Substitutions in an antibody Fv modelled against the toxin RelE

The target is the addiction module toxin RelE from Mucilaginibacter.

Target sequence: MIYNFSISPKAIKEIQESGDWYEEKQIGLGYRFETQVAAKIESVRSNPFHYPLKGKYREANLPDFPFLILYEIDEVYKAITIASVFHTSRHPNKK

Starting Fv, with the heavy and light chains each numbered sequentially: VH: QVQLQQPGAELVKPGASVKLSCKASGYDFTKAIMNWVKQRPGQGLEWIGNIQPHKGKTHYNEKFKNKATLTVDTSSSTAYMQLSSLTSDDSAVYYCANNVDGFGYWGQGTLVTVSA VL: DIVMTQAAPSVPVTPGESVSISCRSSKSLLLLILLMEVYWFLQRPGQSPQLLIYRATNRFSGVPDRFSGSGSGTAFTLRISRVEAEDVGVYYCLQTLTGPFTFGAGTKLELK

All structures and outcomes described here come from computation, and none has been measured in an experiment.

The first trial combines heavy P53N + light L34Y + light L97V. Heavy P53 rests against target Y77, and light L34 against target A38. Light L97 lies among target F5, I7 and I12, with a backbone hydrogen bond to I7. With these substitutions, the binder likely ranks far below the starting design, which remains the running best. No reliable pose emerges, so the cause is uncertain. Tyrosine may crowd the helix around A38, or valine may be too short to fill the space leucine occupies.

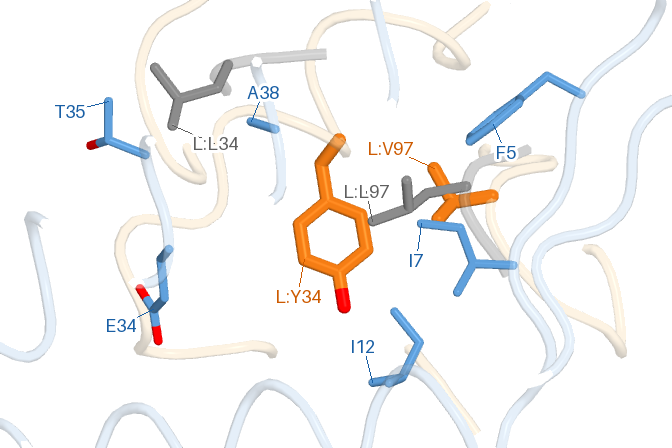
Light L97V + light L34Y near target F5, I7, I12 and A38, with old side chains gray, new ones orange and target residues blue. These views use one predicted model apiece and draw its polar contacts as dashes; only those that persist from model to model count as bonds in the text.

The second trial makes heavy T30I + light R55F + light T98L. Heavy T30 has a hydrogen bond to target Y77 involving the backbone, and light R55 forms a salt bridge with target E42. Light T98 hydrogen-bonds to the backbone of target I7 and touches I12. Where these substitutions are made, predicted affinity falls steeply, and they are dropped. The complex cannot be placed with confidence. Each replacement is nonpolar, so losing the salt bridge or the T98 hydroxyl is a plausible cause.

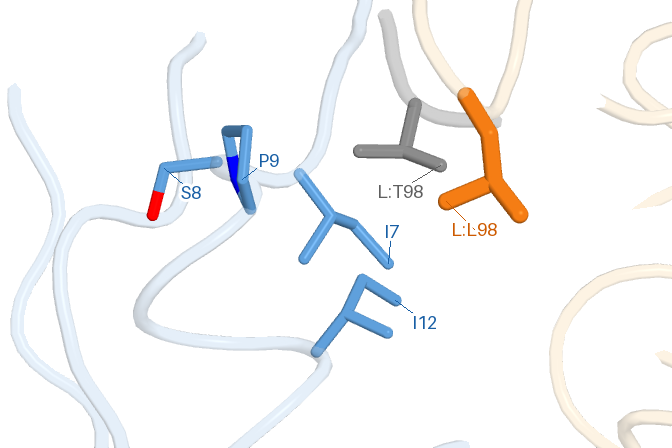
Light T98L beside target I7, S8, P9 and I12.

The third trial makes heavy A32S + heavy Q52Y + heavy P53N. Heavy Q52 and P53 both lie against target Y77, while heavy A32 only grazes it. This variant is predicted to bind about as well as the running best, which stays unchanged. Heavy Y52 keeps the contact with Y77, but heavy N53 hardly reaches it, and the hydrogen bond from heavy T30 disappears. A gain from tyrosine could be offsetting those losses. P53N is tolerated here, which shifts suspicion for the first trial toward the light chain.

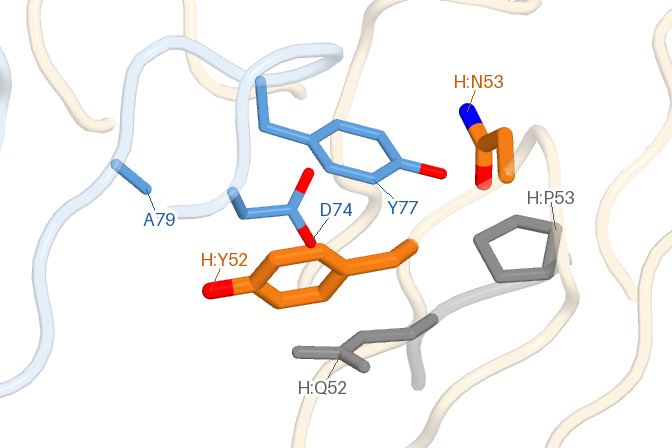
Heavy Q52Y + heavy P53N near target D74, Y77 and A79.

The fourth trial takes heavy A32S alone, at the fringe of target Y77. With this substitution, the binder likely ranks alongside the running best, and the starting design is retained. Serine brushes Y77 just as alanine does, so its hydroxyl appears to add little.

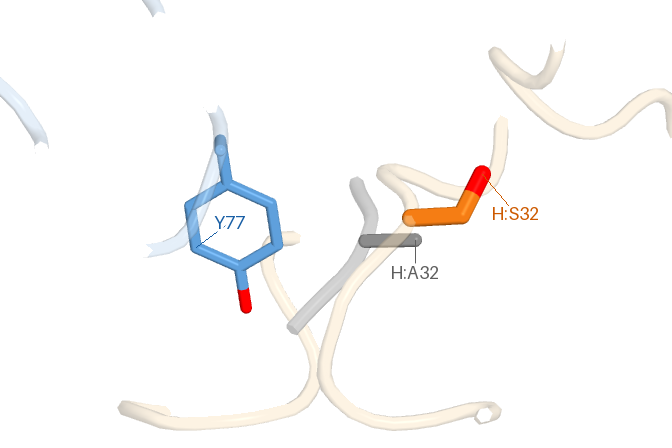
Heavy A32S beside target Y77.

The fifth trial pairs light T98V + light G99R in CDR-L3. Light T98 bonds to the backbone of target I7, and light G99 makes only glancing contact with target P9. Where this pair is introduced, modelled affinity drops sharply, and neither substitution is kept. There is no dependable pose to inspect. Valine has nearly the shape of threonine but lacks its hydroxyl, so the result fits a need for that hydrogen bond, although arginine could also be responsible.

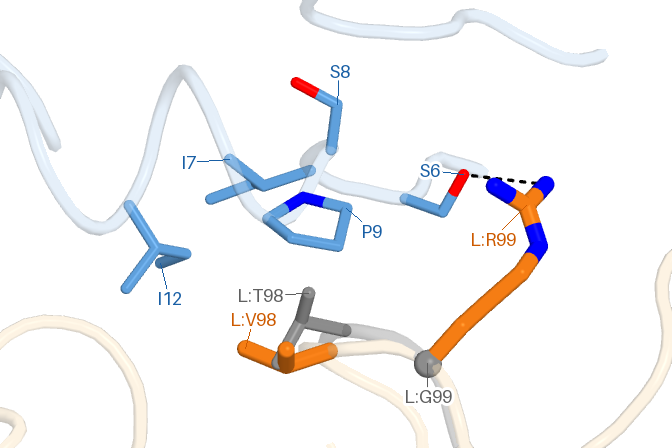
Light T98V + light G99R near target S6, I7, P9 and I12.

The sixth trial pairs heavy A32S + light G99K, replacing residues that skim target Y77 and P9, respectively. The variant is predicted to bind better and becomes the running best. Heavy S32 remains marginal, while light K99 makes faint contact with target S6 as well as P9. Since A32S alone makes little difference, lysine probably supplies the gain, though such light contacts do not explain it. Position 99 can evidently hold a long, positive side chain, which makes T98V the stronger suspect in the fifth trial.

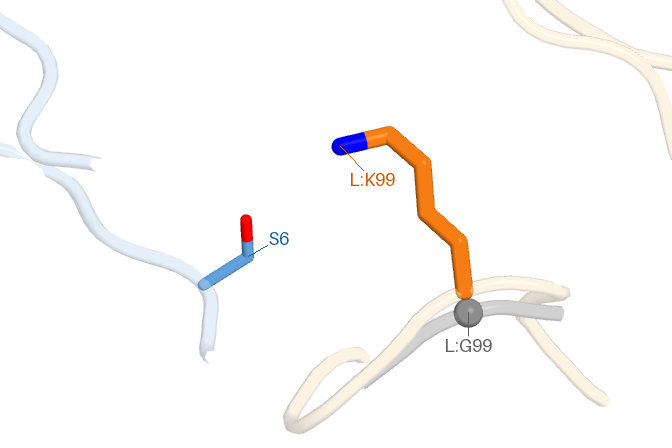
Light G99K beside target S6.

The seventh trial makes heavy K31M + light L97I. Heavy K31 sits at the edge of target V76 and Y77, and light L97 nestles against target F5, I7 and I12. With this pair, the binder likely ranks below the running best, so both are discarded. Heavy M31 settles against V76. Light I97 keeps F5, I7 and the backbone hydrogen bond but loses I12, and light L30 loses contact with target E34. Isoleucine, like valine, branches close to the backbone and may fit this patch less well than leucine, though neither is tested alone.

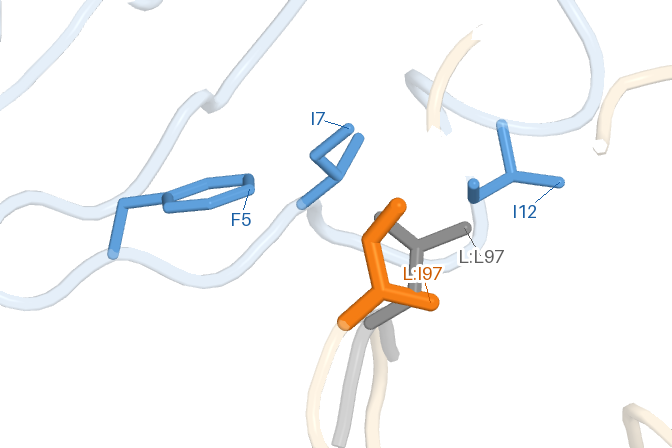
Light L97I among target F5, I7 and I12.

The eighth trial makes heavy P53V + light L35F. Heavy P53 adjoins target Y77, while light L35 is surrounded by target F5, A38, I41 and E42. Where these substitutions are made, expected affinity falls a long way, and the running best stands. The model yields no trustworthy pose. A rigid aromatic ring may not fit the space around light L35, although valine might also disturb the heavy-chain loop.

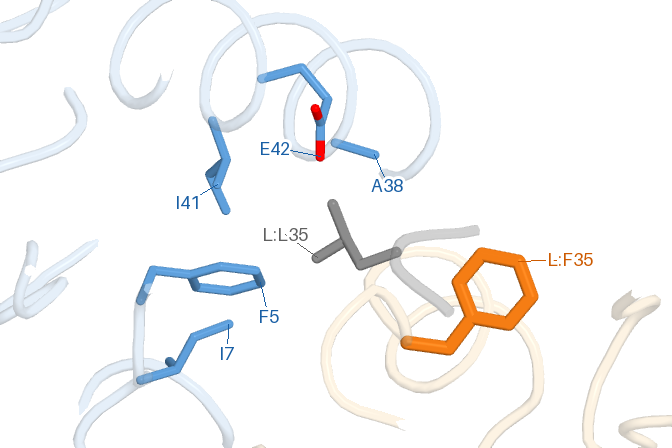
Light L35F among target F5, A38, I41 and E42.

The ninth trial makes light L30R + light L35R in CDR-L1. Light L30 leans on target Y31 and E34, and light L35 covers the patch around target A38 and I41. The variant is predicted to bind worse and is set aside. Light R30 keeps its neighbors and adds salt bridges to target D20 and E34, but light R35 finds no stable contact. Light L31 and L34 leave target A38, while light I33 moves onto it and light M36 meets target F5 and E42. The loop seems to rearrange when a charge replaces leucine on a largely nonpolar patch, and the new salt bridges apparently fail to compensate.

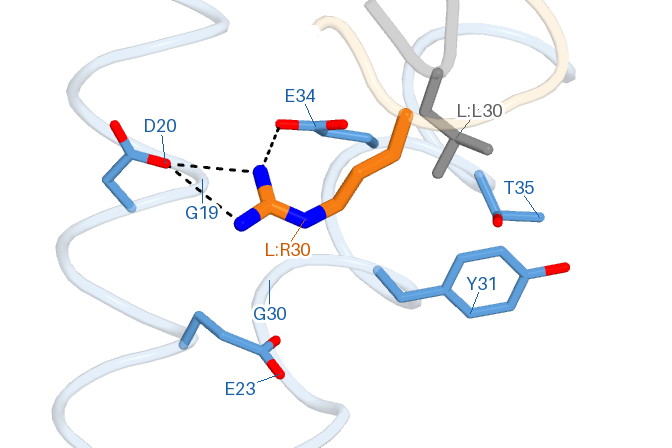
Light L30R near target D20, Y31 and E34.

The tenth trial combines heavy Q52Y + heavy H54S + heavy F103D. Heavy Q52 touches target Y77. Heavy H54 touches target V76 and Y77 and has a backbone hydrogen bond with the latter, while heavy F103 has no consistent target contact. With these substitutions, the binder likely ranks above the running best, and all are carried forward. Heavy Y52 lies against Y77, and heavy S54 keeps both its contact and its hydrogen bond there while giving up V76. Heavy D103 stays clear of the target. A small residue at 54 may let the larger ring at 52 sit comfortably, but an indirect effect of F103D is also possible, and the credit cannot be divided.

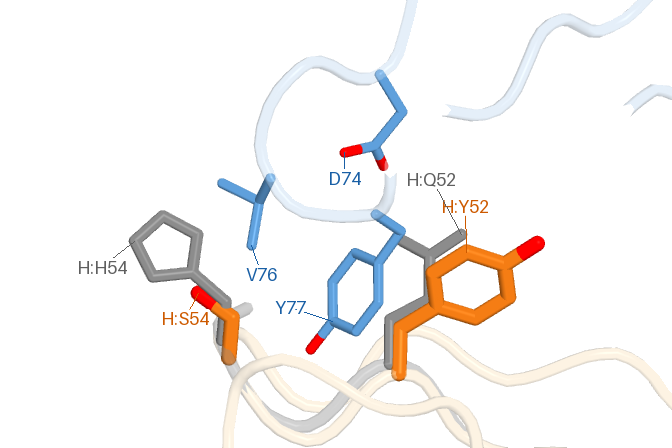
Heavy H54S + heavy Q52Y near target D74, V76 and Y77.

The eleventh trial makes heavy S32I + heavy Y52M + heavy P53L. Heavy Y52 and P53 press against target Y77, with heavy S32 at its margin. Where these substitutions are made, predicted affinity slips, and they are not retained. Heavy I32 remains peripheral and heavy M52 still touches Y77. Heavy L53 and S54 now meet Y77 through hydrogen bonds without close packing, while heavy K55 gains contact with it and a salt bridge to target D74. The loop appears to shift, and its new interactions may not repay the loss of the tyrosine and proline rings.

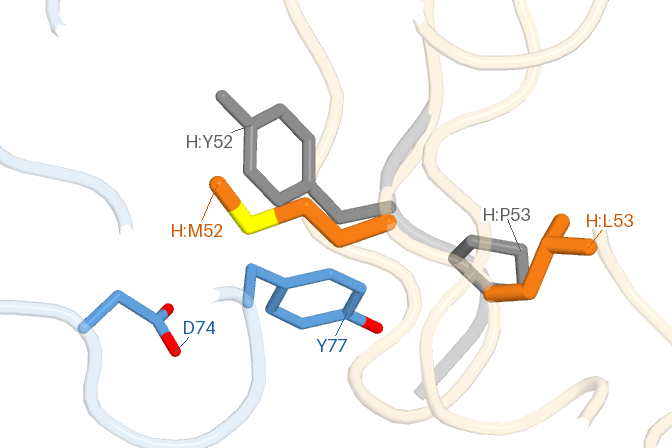
Heavy Y52M + heavy P53L near target D74 and Y77.

The twelfth trial is light L31W, at a leucine that contacts target I15, V37 and A38. This variant is predicted to bind worse, leaving the running best in place. Tryptophan retains I15 and A38 but exchanges V37 for target E34. Nearby, light L30 loses target E34, light L35 loses target A38 and light L97 loses target I12. The bulky ring probably pushes its neighbors away from the target helices.

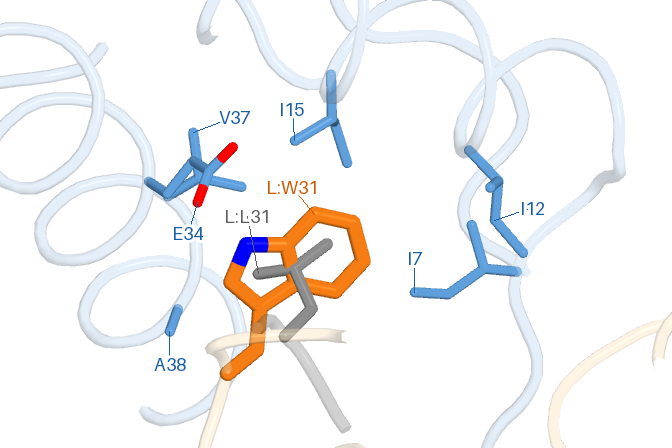
Light L31W among target I15, E34, V37 and A38.

The thirteenth trial is heavy G104E, at a CDR-H3 glycine with no lasting target contact. With this substitution, the binder likely ranks above the running best and replaces it. Glutamate lies against target Y3 and hydrogen-bonds to it. Heavy N35 also gains contact with target Y3, heavy I33 with target N4 and heavy Y52 with target D74, although light L97 loses target F5. A side chain long enough to reach Y3, with a carboxylate that can accept a hydrogen bond, probably helps secure the target's N-terminal segment.

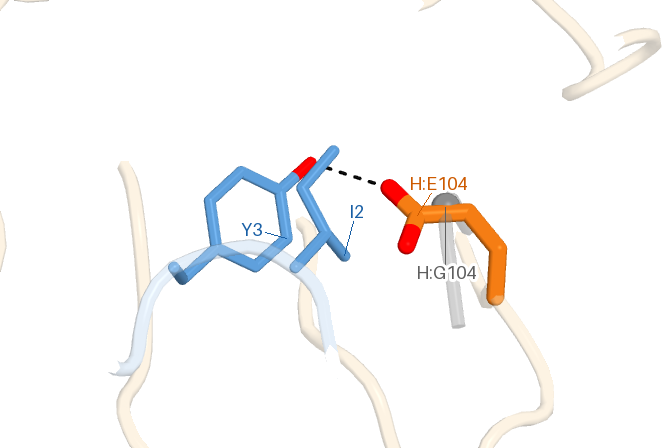
Heavy G104E beside target I2 and Y3.

The fourteenth trial is light R55W. The arginine forms a salt bridge with target E42, despite lying near the like charge of target R45. Where this substitution is made, computed affinity drops steeply, and arginine is kept. Tryptophan only brushes target N4 and R45. Light L97 regains target F5, but heavy I33, N35 and N99 lose target N4, Y3 and I2, respectively. The salt bridge seems to outweigh any repulsion from R45, a reading consistent with the trial containing R55F.

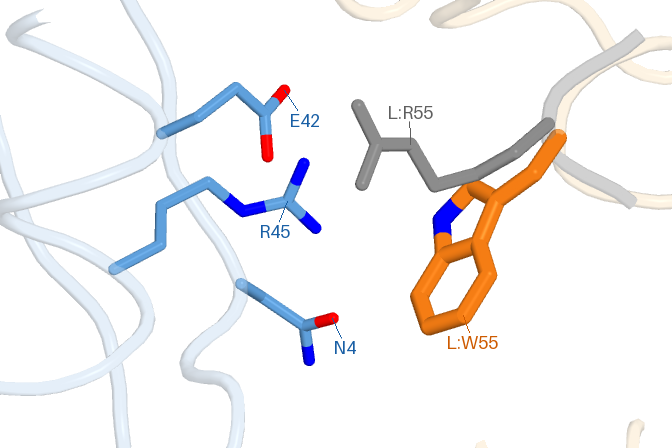
Light R55W near target N4, E42 and R45.

The fifteenth trial is heavy S32G, at a serine that scarcely reaches target Y77. The variant is predicted to bind worse, so serine stays. Glycine is similarly marginal and light L97 recovers target F5, but heavy I33, N35 and Y52 lose target N4, Y3 and D74, respectively. Since alanine and serine behave alike here, the likely cost is glycine's flexibility, which could loosen CDR-H1.

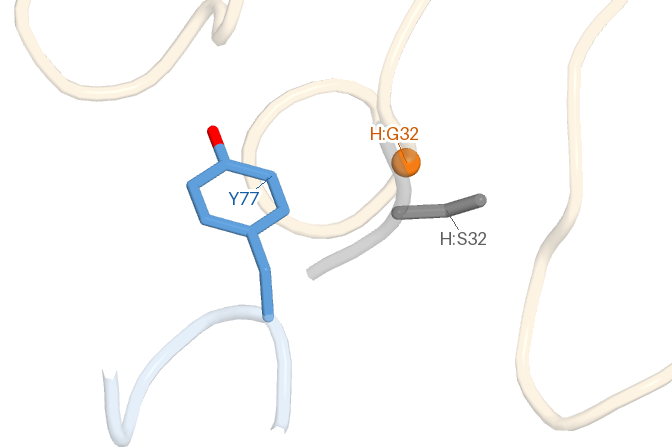
Heavy S32G beside target Y77.

The sixteenth trial is light Y39F, which removes the hydroxyl from a tyrosine touching target I2. With this substitution, the binder likely ranks below the running best, which is retained. Phenylalanine makes no persistent target contact. Heavy N99 also loses target I2, heavy N35 loses target Y3 and heavy Y52 loses target D74. The hydroxyl may help position the target's N-terminal segment, although no specific hydrogen bond accounts for the effect.

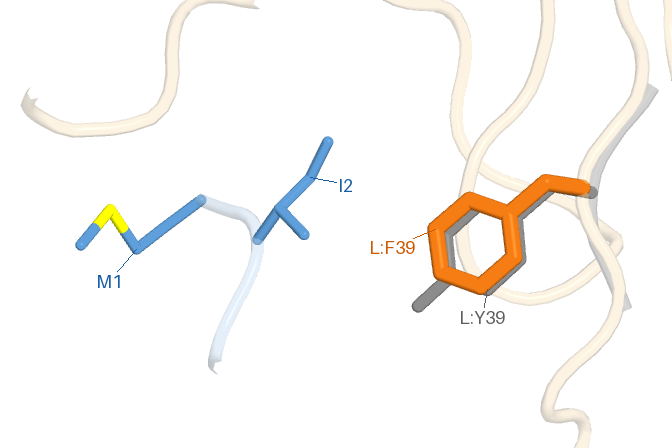
Light Y39F near target M1 and I2.

The best design overall comes from the thirteenth trial and carries heavy A32S + heavy Q52Y + heavy H54S + heavy F103D + heavy G104E + light G99K. It is predicted to bind far better than the starting design, with a confidently modelled interface in which light K99 hydrogen-bonds to target S6.

Final sequence: VH: QVQLQQPGAELVKPGASVKLSCKASGYDFTKSIMNWVKQRPGQGLEWIGNIYPSKGKTHYNEKFKNKATLTVDTSSSTAYMQLSSLTSDDSAVYYCANNVDGDEYWGQGTLVTVSA VL: DIVMTQAAPSVPVTPGESVSISCRSSKSLLLLILLMEVYWFLQRPGQSPQLLIYRATNRFSGVPDRFSGSGSGTAFTLRISRVEAEDVGVYYCLQTLTKPFTFGAGTKLELK

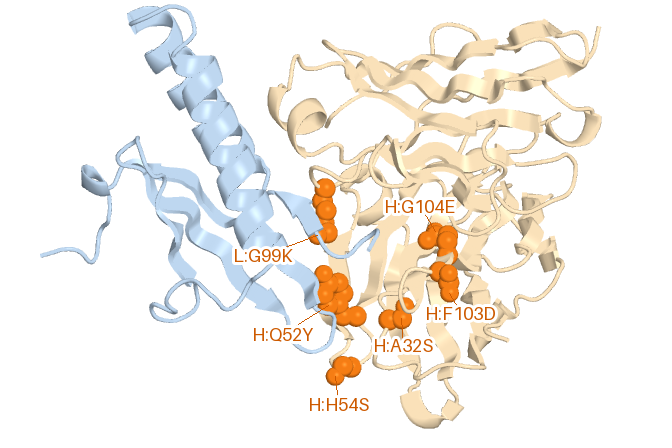
The whole final complex, with the target pale blue, the binder pale orange and the side chains that differ from the start shown as orange spheres.

Against this target, the predictions favor leucines at light 31 and 35 on the helical surface around target I15, A38 and I41, supported by light L30 and L34. They favor light L97 and T98 along target I7, combining a nonpolar fit with hydrogen bonds to the target backbone, followed by lysine at light 99. Charge is best kept complementary, with light R55 facing target E42 and light E37 facing target R45. Target Y77 is best surrounded by an aromatic ring at heavy 52, proline at 53 and a small serine at 54, while target I2 and Y3 are served by light Y39 and the hydrogen-bonding glutamate at heavy 104.

The predictions argue against tryptophan at light 31, an aromatic residue at light 55, glycine at heavy 32 and loss of the light Y39 hydroxyl. With less certainty, because these occur only in combinations, they also discourage larger or charged residues at light 35, tyrosine at light 34, valine or isoleucine at light 97, and nonpolar replacements for light T98.